# Editing a minibinder against truncated TetR

The starting design is a three-helix minibinder lying against a mostly helical face of truncated TetR from Pseudomonadota. All structures and binding outcomes here are computational estimates, and none has been measured.

Target: MAKLDKEQVIDNALILLNEVGIEGLTTRKLAQKIGVEQPTLYWHVKNKRALLDALAETILQKHHHHVLPLPNETWQDFLRNNAKSFRQALLMYRDGGKIHAGTRPSESQFETSEQQLQFLCDAGFSLSQAVYALSSIAHFTLIHTNI

Starting design: MKSKFSKKEIRKLLIKVREELKKARSLKELKKYLKKAFKKYSKRGKEFSELVDEFIELIEFLLEDYEEEEE

Computed backbone of the complex, before any changes:
Amino acid sequence: MAKLDKEQVIDNALILLNEVGIEGLTTRKLAQKIGVEQPTLYWHVKNKRALLDALAETILQKHHHHVLPLPNETWQDFLRNNAKSFRQALLMYRDGGKIHAGTRPSESQFETSEQQLQFLCDAGFSLSQAVYALSSIAHFTLIHTNI
Amino acid sequence: MKSKFSKKEIRKLLIKVREELKKARSLKELKKYLKKAFKKYSKRGKEFSELVDEFIELIEFLLEDYEEEEE
């Protein structure tokens, strides 16, 4: 018998997301798609919010590759390339931008943000300026993705 | 990262700014908000006019890139 692990749960949830969108995505439908009982699924995913948080993190981990600056990259090029990379990841799945907008950052995403902030501060931004720069590009990209 | 702020303070600031930016529903509103925010925080960073102009230009490049990729 194939063992159900979290990676399989998430991969099936991404397929289901494309079929039904964020509004139609439920843990009950996911259990049905995988062919397991709901208690078995609850071992991996406690509720829809936990599922959406996991999907948001996985989408970025799979598809958002330009998260940190390349050697000798200017802050302008980094912000542009980071934003395009972020948008590409959000467009991989139906409602990807809506899922991201509704979820909380993971510890990994927070740690990445700290490194991005340090890079901008090294380029001359104050911390507050760096936070506004990163956050506004992400927000602008989300607005442009949620059509 | 500068040791002036703890990781907890950085996280709080990131969350605060994310919530503030959600009020901007269009590029026009975002530009207005950013001009005010960058002016408010310019004293220890890059010169206000240089930073604002460069950042607005970057956002406009992103808009062009996004529209070209959709077509």
């Amino acid at each position: 018998m194939a063992k159900l692990d979290k990676e399989q749960v998430i991969d099936n949830a991404l397929i289901l997301l494309n079929e039904v969108g964020i509004e139609g995505l439920t843990t009950r439908k996911l259990a049905q798609k995988i062919g397991v009982e709901q208690p078995t699924l609850y071992w991996h995913v406690k509720n829809k919010r936990a599922l959406l948080d996991a999907l948001a993190e996985t989408i970025l981990q799979k598809h958002h590759h330009h998260v940190l600056p390349l050697p000798n990259e200017t802050w302008q090029d980094f912000l542009r390339n980071n934003a395009k990379s972020f948008r590409q990841a959000l467009l991989m799945y139906r409602d990807g931008g809506k899922i991201h907008a509704g979820t909380r950052p993971s510890e990994s995403q927070f740690e990445t943000s700290e490194q991005q902030l340090q890079f901008l501060c090294d380029a001359g931004f104050s911390l507050s300026q760096a936070v506004y720069a990163l956050s506004s590009i992400a927000h602008f990209t989300l607005i442009h993705t949620n059509i | 990262m500068k040791s002036k702020f703890s990781k907890k303070e950085i996280r709080k600031l990131l969350i605060k700014v994310r919530e503030e930016l959600k009020k901007a529903r269009s590029l026009k509103e975002l530009k207005k908000y950013l001009k005010k925010a960058f002016k408010k925080y310019s004293k220890r960073g890059k010169e206000f006019s240089e930073l604002v102009d460069e950042f607005i230009e970057l956002i406009e490049f992103l808009l062009e890139d996004y529209e070209e990729e959709e077509e």

The binder ends at residue 71, so higher numbers always belong to the target. Helix 1 runs past F110, V131 and H139, helix 2 covers Y132 and F140, and helix 3 reaches from W75 to R87 and H144. Each candidate edits the reference, the best design so far, which is initially the starting design.

## Candidate 1

Q: In helix 3, K46 has no steady contact, L58 rests against target L79 and R80, and E69 forms a salt bridge with R87. On a budget for improvements only, does K46→I/L58→A/E69→D qualify?

A: It doesn't; predicted binding drops sharply, and the binder cannot be placed reliably. Alanine probably leaves a gap beside L79, while the shorter aspartate may struggle to reach R87.

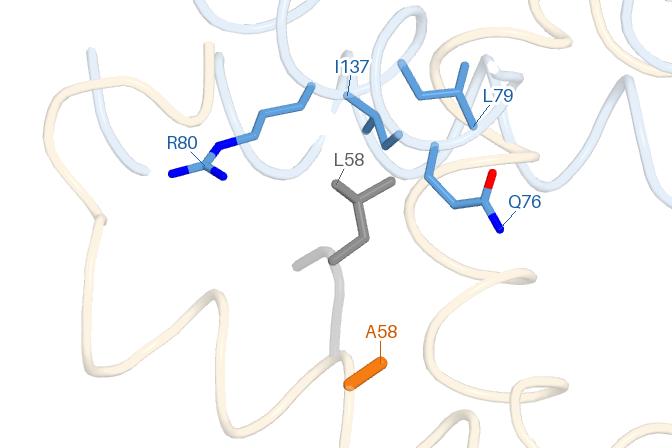
L58→A is overlaid on the earlier pose near Q76, L79, R80 and I137, with the old side chain gray, the new one orange and target residues blue. Only one of the repeated predictions is pictured each time, with dashes for its possible hydrogen bonds; a bond that most other predictions lack is treated as absent in the text.

## Candidate 2

Q: K22 in helix 1 grazes target A101 and H139. Y66 in helix 3 lies against R87, F140, T141 and H144, hydrogen-bonding to T141. Is K22→Y/Y66→N a downgrade?

A: Yes, a large predicted downgrade, with no dependable pose. Asparagine may cover too little of the ring's site, though the added bulk at 22 could also be responsible.

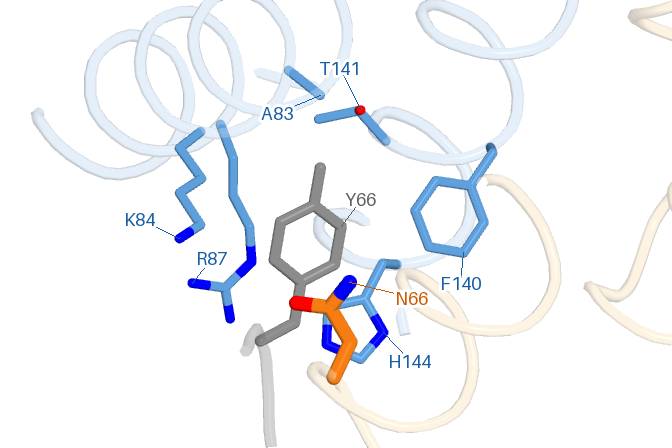
Y66→N is shown with target R87, F140, T141 and H144.

## Candidate 3

Q: R18 in helix 1 hydrogen-bonds to the backbone of target A101 and T103. Y41 in helix 2 meets S128 and Y132, and has a backbone hydrogen bond with S126. Y66 sits by T141. Any benefit from R18→E/Y41→F/Y66→R?

A: No predicted benefit, no harm. The pose shifts: E18 has no steady partner, F41 touches S128, Q129 and Y132, and R66 hydrogen-bonds to the I147 backbone. These new contacts may offset the losses, so Y66 is not indispensable in every pose.

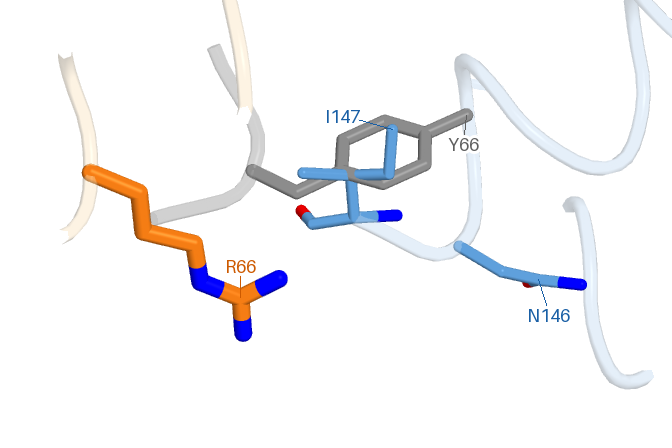
Y66→R appears by target N146 and I147, with the old binder overlaid on the new pose.

## Candidate 4

Q: In helix 3, L62 nestles against target R80, A83 and F140, while E70 skims R87 and H144. Would L62→G/E70→D be a step backward?

A: Yes, predicted binding worsens. Neither new residue holds a steady contact. Glycine removes a nonpolar side chain and tends to destabilize helices, making it the likelier cause.

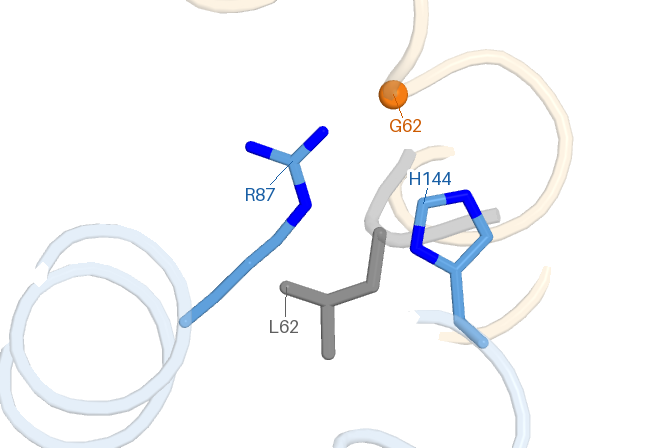
L62→G appears with target R87 and H144, the old binder overlaid on the new pose.

## Candidate 5

Q: L13 in helix 1 touches target V131. In helix 3, E54 leans on W75 and hydrogen-bonds to Q76, and L58 meets L79 and R80. Would L13→Q/E54→F/L58→I compromise the binder's hold?

A: Yes, severely in the prediction, which yields no convincing complex. Glutamine puts a polar group on a nonpolar patch, phenylalanine cannot keep the side-chain hydrogen bond, and isoleucine branches differently from leucine. Any of these could contribute.

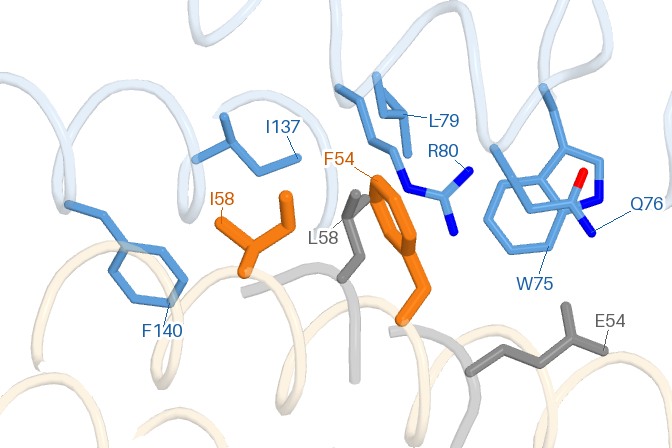
E54→F/L58→I is shown with target W75, Q76, L79 and R80.

## Candidate 6

Q: V17 in helix 1 contacts target V131 and Y132. In helix 2, L30 meets F140 and A37 meets Y132. Does V17→F/L30→F/A37→P earn a place as an improvement?

A: It doesn't; predicted binding goes down and the placement becomes uncertain. The rings may crowd the interface, and proline probably disrupts helix 2.

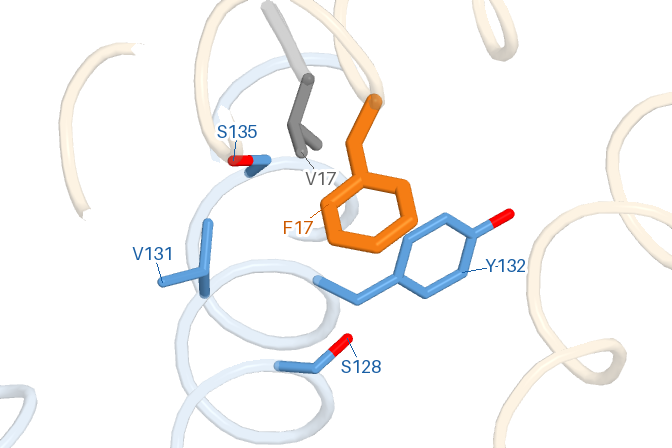
V17→F is shown with target S128, V131, Y132 and S135.

## Candidate 7

Q: In helix 2, A37 touches target Y132, and F38 touches Q129 and Y132. L63 in helix 3 touches F140. Should A37→R/F38→V/L63→N count as a downgrade?

A: No, the prediction is essentially a lateral move. R37 lies along Y132 and hydrogen-bonds to it, perhaps compensating as V38 loses contact and N63 only brushes H144.

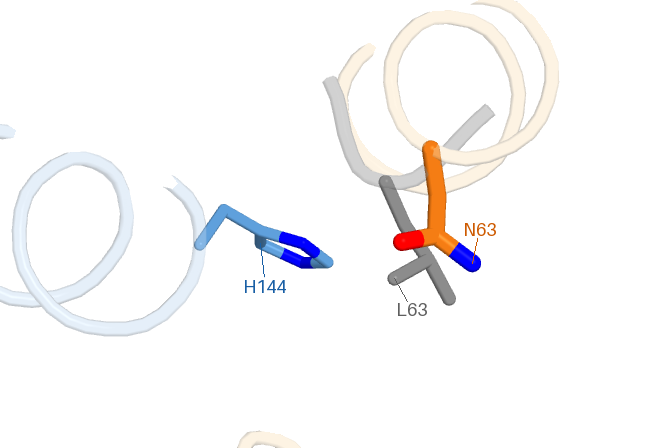
L63→N appears near target H144, with the old binder overlaid on the new pose.

## Candidate 8

Q: F5, in the opening loop, rests on target L127, and F38 on Q129 and Y132. Does binding gain anything from F5→L/F38→V?

A: Nothing; the pair is a predicted liability and gives no trustworthy pose. Candidate 7 tolerated V38, so either the ring at 5 matters or that candidate's other edits masked the cost.

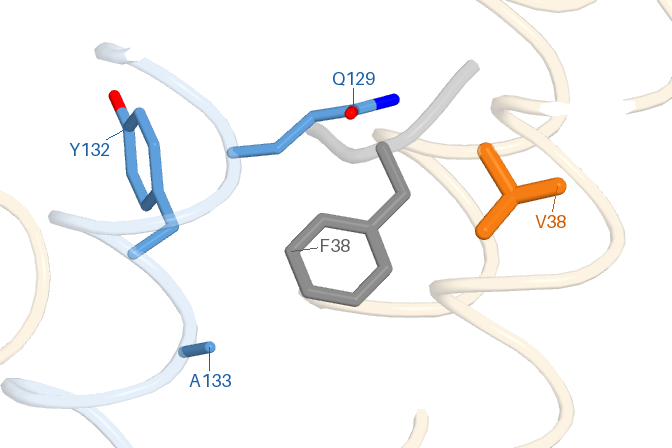
F38→V is overlaid on the earlier pose beside target Q129, Y132 and A133.

## Candidate 9

Q: In helix 1, L13 and L14 both contact target V131, and L14 also reaches F110. Would L13→V/L14→V set the binder back?

A: Yes, predicted binding worsens greatly, and no clear pose emerges. Valine is nonpolar too, but its shorter reach and weaker preference for helices probably suit this patch poorly.

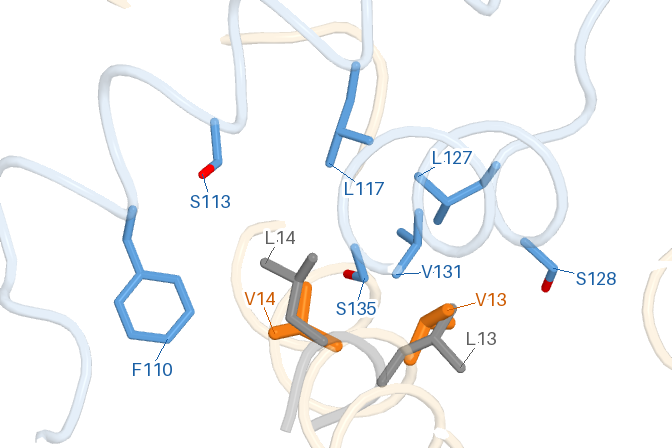
L13→V/L14→V is shown with target F110, L117, L127 and V131.

## Candidate 10

Q: A24, in the loop after helix 1, has a backbone hydrogen bond with target H139. I59 in helix 3 touches F140. Is A24→Y/I59→L likely to loosen the hold?

A: Unlikely; the hold is predicted to tighten. Y24 keeps the backbone bond and L59 now meets I137, although some contacts elsewhere lapse. Leucine may fit this nonpolar surface better, but the edits are not tested separately. Both carry forward into the new reference.

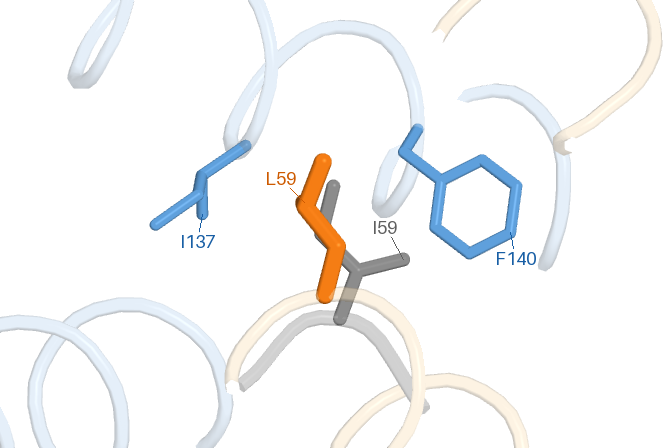
I59→L is shown with target I137 and F140.

## Candidate 11

Q: L27 in helix 2 sits against target F140, while E47 in helix 3 has no steady partner. If only gains are worth funding, does L27→M/E47→K qualify?

A: No; predicted binding falls steeply, leaving the pose unresolved. Flexible methionine may cover F140 less snugly, or the charge reversal may disturb the binder itself.

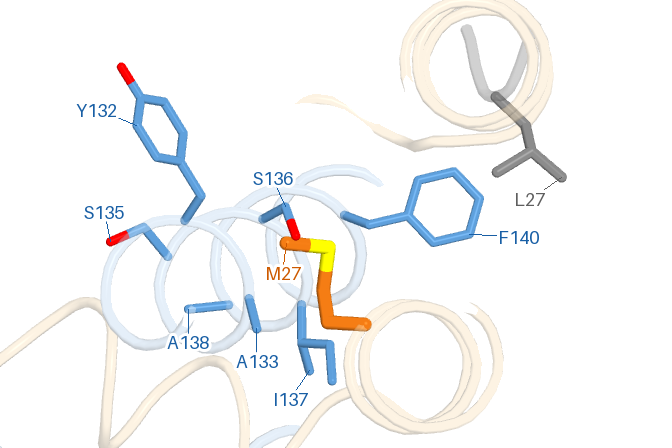
L27→M is overlaid on the earlier pose near target S136, I137 and F140.

## Candidate 12

Q: L34 in helix 2 touches target S136. In helix 3, D65 forms salt bridges with R80 and K84, and Y66 hydrogen-bonds to T141 beside R87 and H144. Is L34→M/D65→E/Y66→W a downgrade from the reference?

A: Yes, a predicted downgrade. M34 and E65 keep the same partners. W66 spreads onto A83 and F140 but loses the T141 hydrogen bond, and L62 loses A83. Broader contact may not make up for a poorer fit.

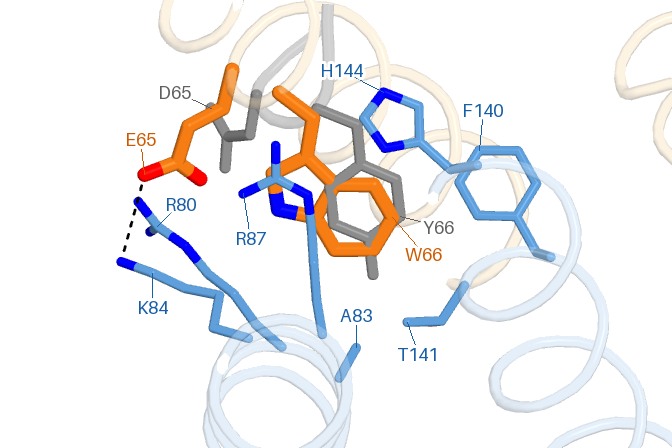
D65→E/Y66→W is shown with target R80, K84, R87, F140 and T141.

## Candidate 13

Q: In helix 1, E20 hydrogen-bonds to target Y132, while L21 contacts S135 and H139 and has a backbone hydrogen bond with the latter. Any benefit from E20→N/L21→K?

A: None; it is a serious predicted liability, with no reliable placement. Lysine brings charge into a leucine's site, and asparagine may fall short of Y132.

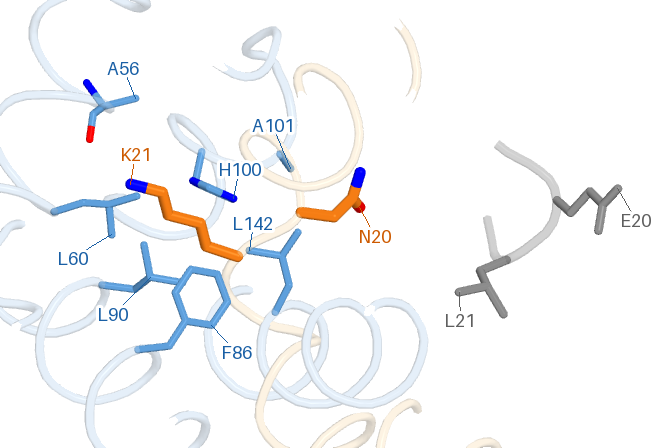
E20→N/L21→K is overlaid on the earlier pose, with target L60, F86, H100 and L142 among the residues drawn.

## Candidate 14

Q: F38 in helix 2 now rests against target F125 and Q129, and F61 in helix 3 grazes R80. Would F38→Y/F61→M be a step backward?

A: Yes, a long one by prediction. Y38 ends up faintly touching H144 and I147, far from its former site, and M61 has no steady contact. The added hydroxyl may be hard to accommodate, or F61 may support the binder's fold.

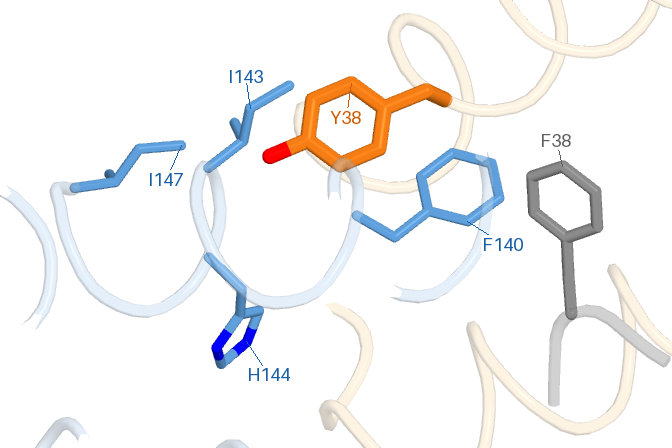
F38→Y appears near target H144 and I147, with the old binder overlaid on the new pose.

## Candidate 15

Q: R11 in helix 1 forms salt bridges with target E107 and E114 and lies on F110. L21 meets S135 and H139, and L34 meets S136. Would R11→Y/L21→M/L34→I compromise the hold?

A: Yes, the modelled hold weakens greatly and the pose is in doubt. Tyrosine lacks the positive charge that suits those glutamates, and both leucine sites may be sensitive to shape.

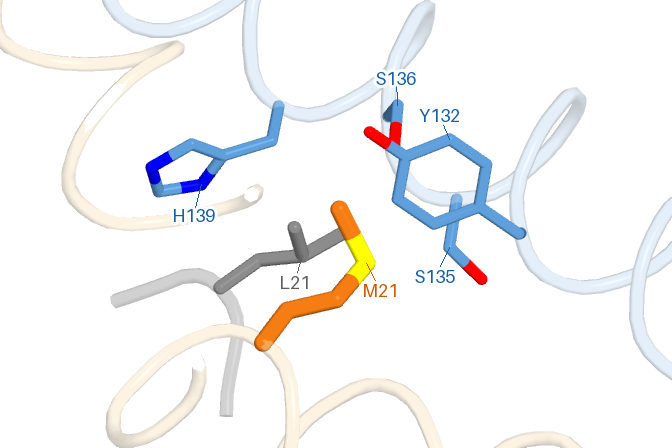
L21→M is shown with target Y132, S135, S136 and H139.

## Candidate 16

Q: R11 pairs with target E107 and E114, L58 meets L79 and R80, and Y66 hydrogen-bonds to T141. Does R11→W/L58→W/Y66→Q make the cut as an improvement?

A: It doesn't; predicted binding drops sharply. In a shifted pose, W11 touches P105 and F110 without salt bridges, W58 has no steady contact, and Q66 hydrogen-bonds to Q129. Smaller, reshaped and larger residues at 58 all accompany large losses, suggesting that leucine fits particularly well.

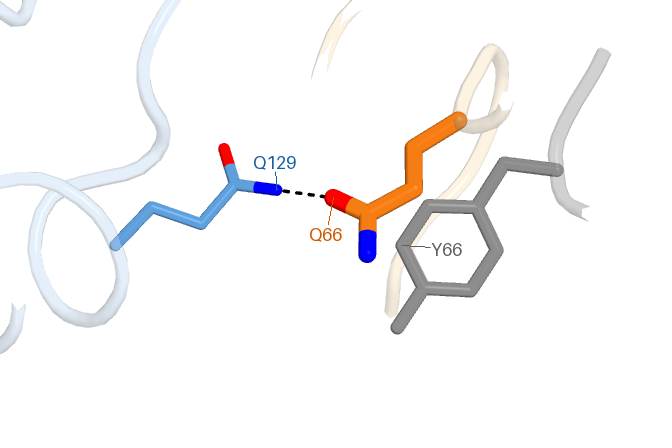
Y66→Q appears by target Q129, with the old binder overlaid on the new pose.

## Candidate 17

Q: K2, in the opening loop, skims target Q118. Neither E29 in helix 2 nor V52 in helix 3 has a steady contact. Should K2→P/E29→G/V52→F be considered a downgrade?

A: No, a large predicted upgrade, and it becomes the reference. None of the new residues steadily touches the target, so their contacts do not explain it. Elsewhere, M1 gains L117 and Q118, and R25 gains I143, while D65 loses its salt bridge to R80. A subtle change in the binder's shape is one possibility.

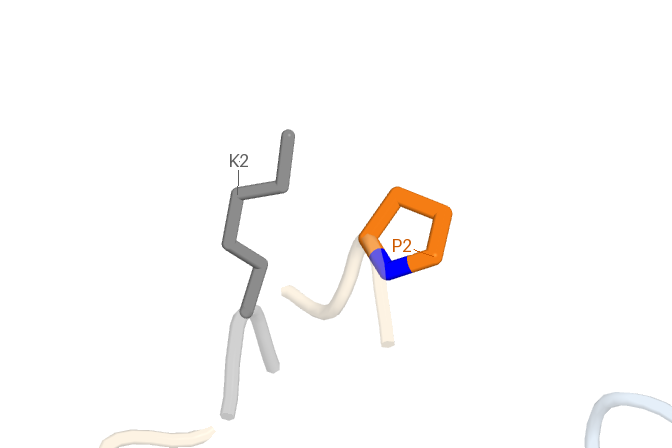
K2→P is shown with the old binder overlaid on the new pose and no target residue close enough to draw.

## Candidate 18

Q: S26, just before helix 2, brushes target F140. Y33, within that helix, lies against Y132 and hydrogen-bonds to it. L62 contacts R80, A83 and K84. Any benefit from S26→Y/Y33→H/L62→R?

A: None; the predicted loss is large, with no credible pose. Arginine at 62 may be repelled by R80 and K84, and histidine may not reproduce tyrosine's fit against Y132.

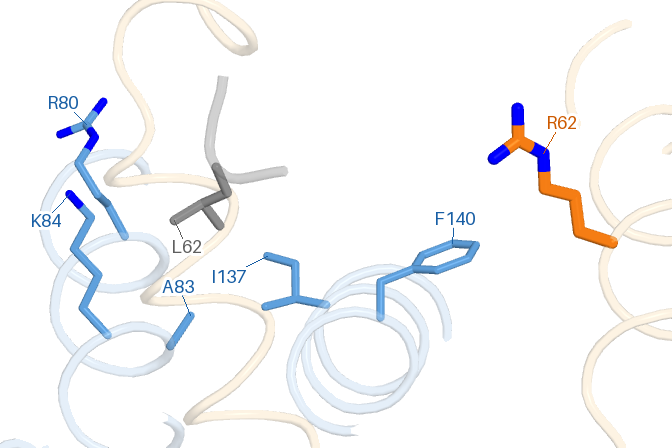
L62→R is overlaid on the earlier pose near target R80, A83 and K84.

## Candidate 19

Q: I15 in helix 1 touches target F110, loop residue R25 touches I143, and E67 in helix 3 grazes H144. Would I15→Y/R25→F/E67→H move the binder backward?

A: No, the prediction is more like standing still, so the reference stays. Y15 adds contact with P105, F25 only brushes F140 and I143, and H67 has no steady partner. The small gains and losses may cancel.

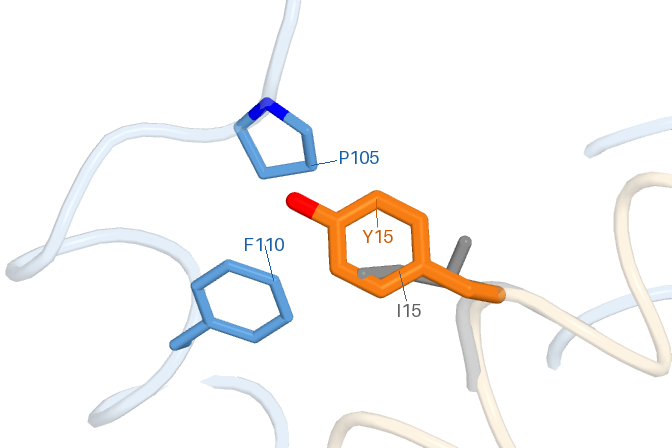
I15→Y is shown with target P105 and F110.

## The resulting design

The best design is candidate 17, carrying K2→P/A24→Y/E29→G/V52→F/I59→L. It is predicted to bind far better than the start, with a confidently modelled interface.

Final design: MPSKFSKKEIRKLLIKVREELKKYRSLKGLKKYLKKAFKKYSKRGKEFSELFDEFIELLEFLLEDYEEEEE

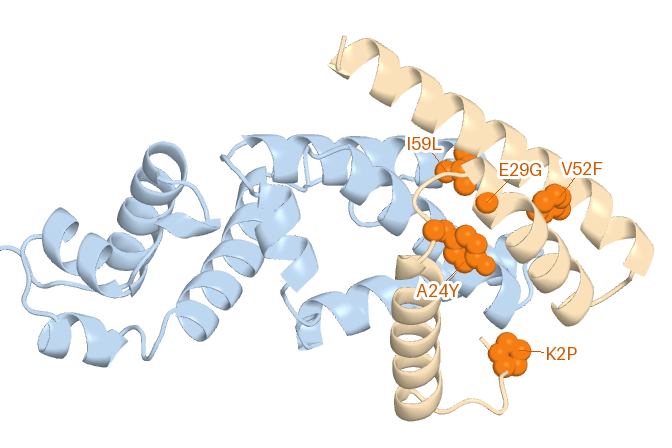
The whole final complex shows the target in pale blue, the binder in pale orange and the side chains that differ from the start as orange spheres.

## What this target wants

Because every candidate combines edits, lessons about single positions remain inferences. The predictions favor a well-fitted nonpolar core: binder L13 and L14 at target V131, L21 at S135 and H139, L27, L30 and L59 around I137 and F140, and L58 and L62 along L79 to A83. Binder F55, never edited, also covers W75, L79 and I137.

Around that core, they favor complementary charges, with binder R11 facing E107 and E114, and acidic residues at 65, 69 and 70 facing K84 and R87. Binder E20 and Y33 supply hydrogen bonds to Y132, and Y66 supplies one to T141, although a candidate with arginine at 66 holds level in a shifted pose.

The predictions argue against shrinking the core leucines or making them charged, placing proline or glycine at helical contact sites, and trading R11 for an aromatic ring. Extra bulk alone is no dependable gain. Positions with little target contact still deserve exploring, since the largest predicted improvement comes from edits there.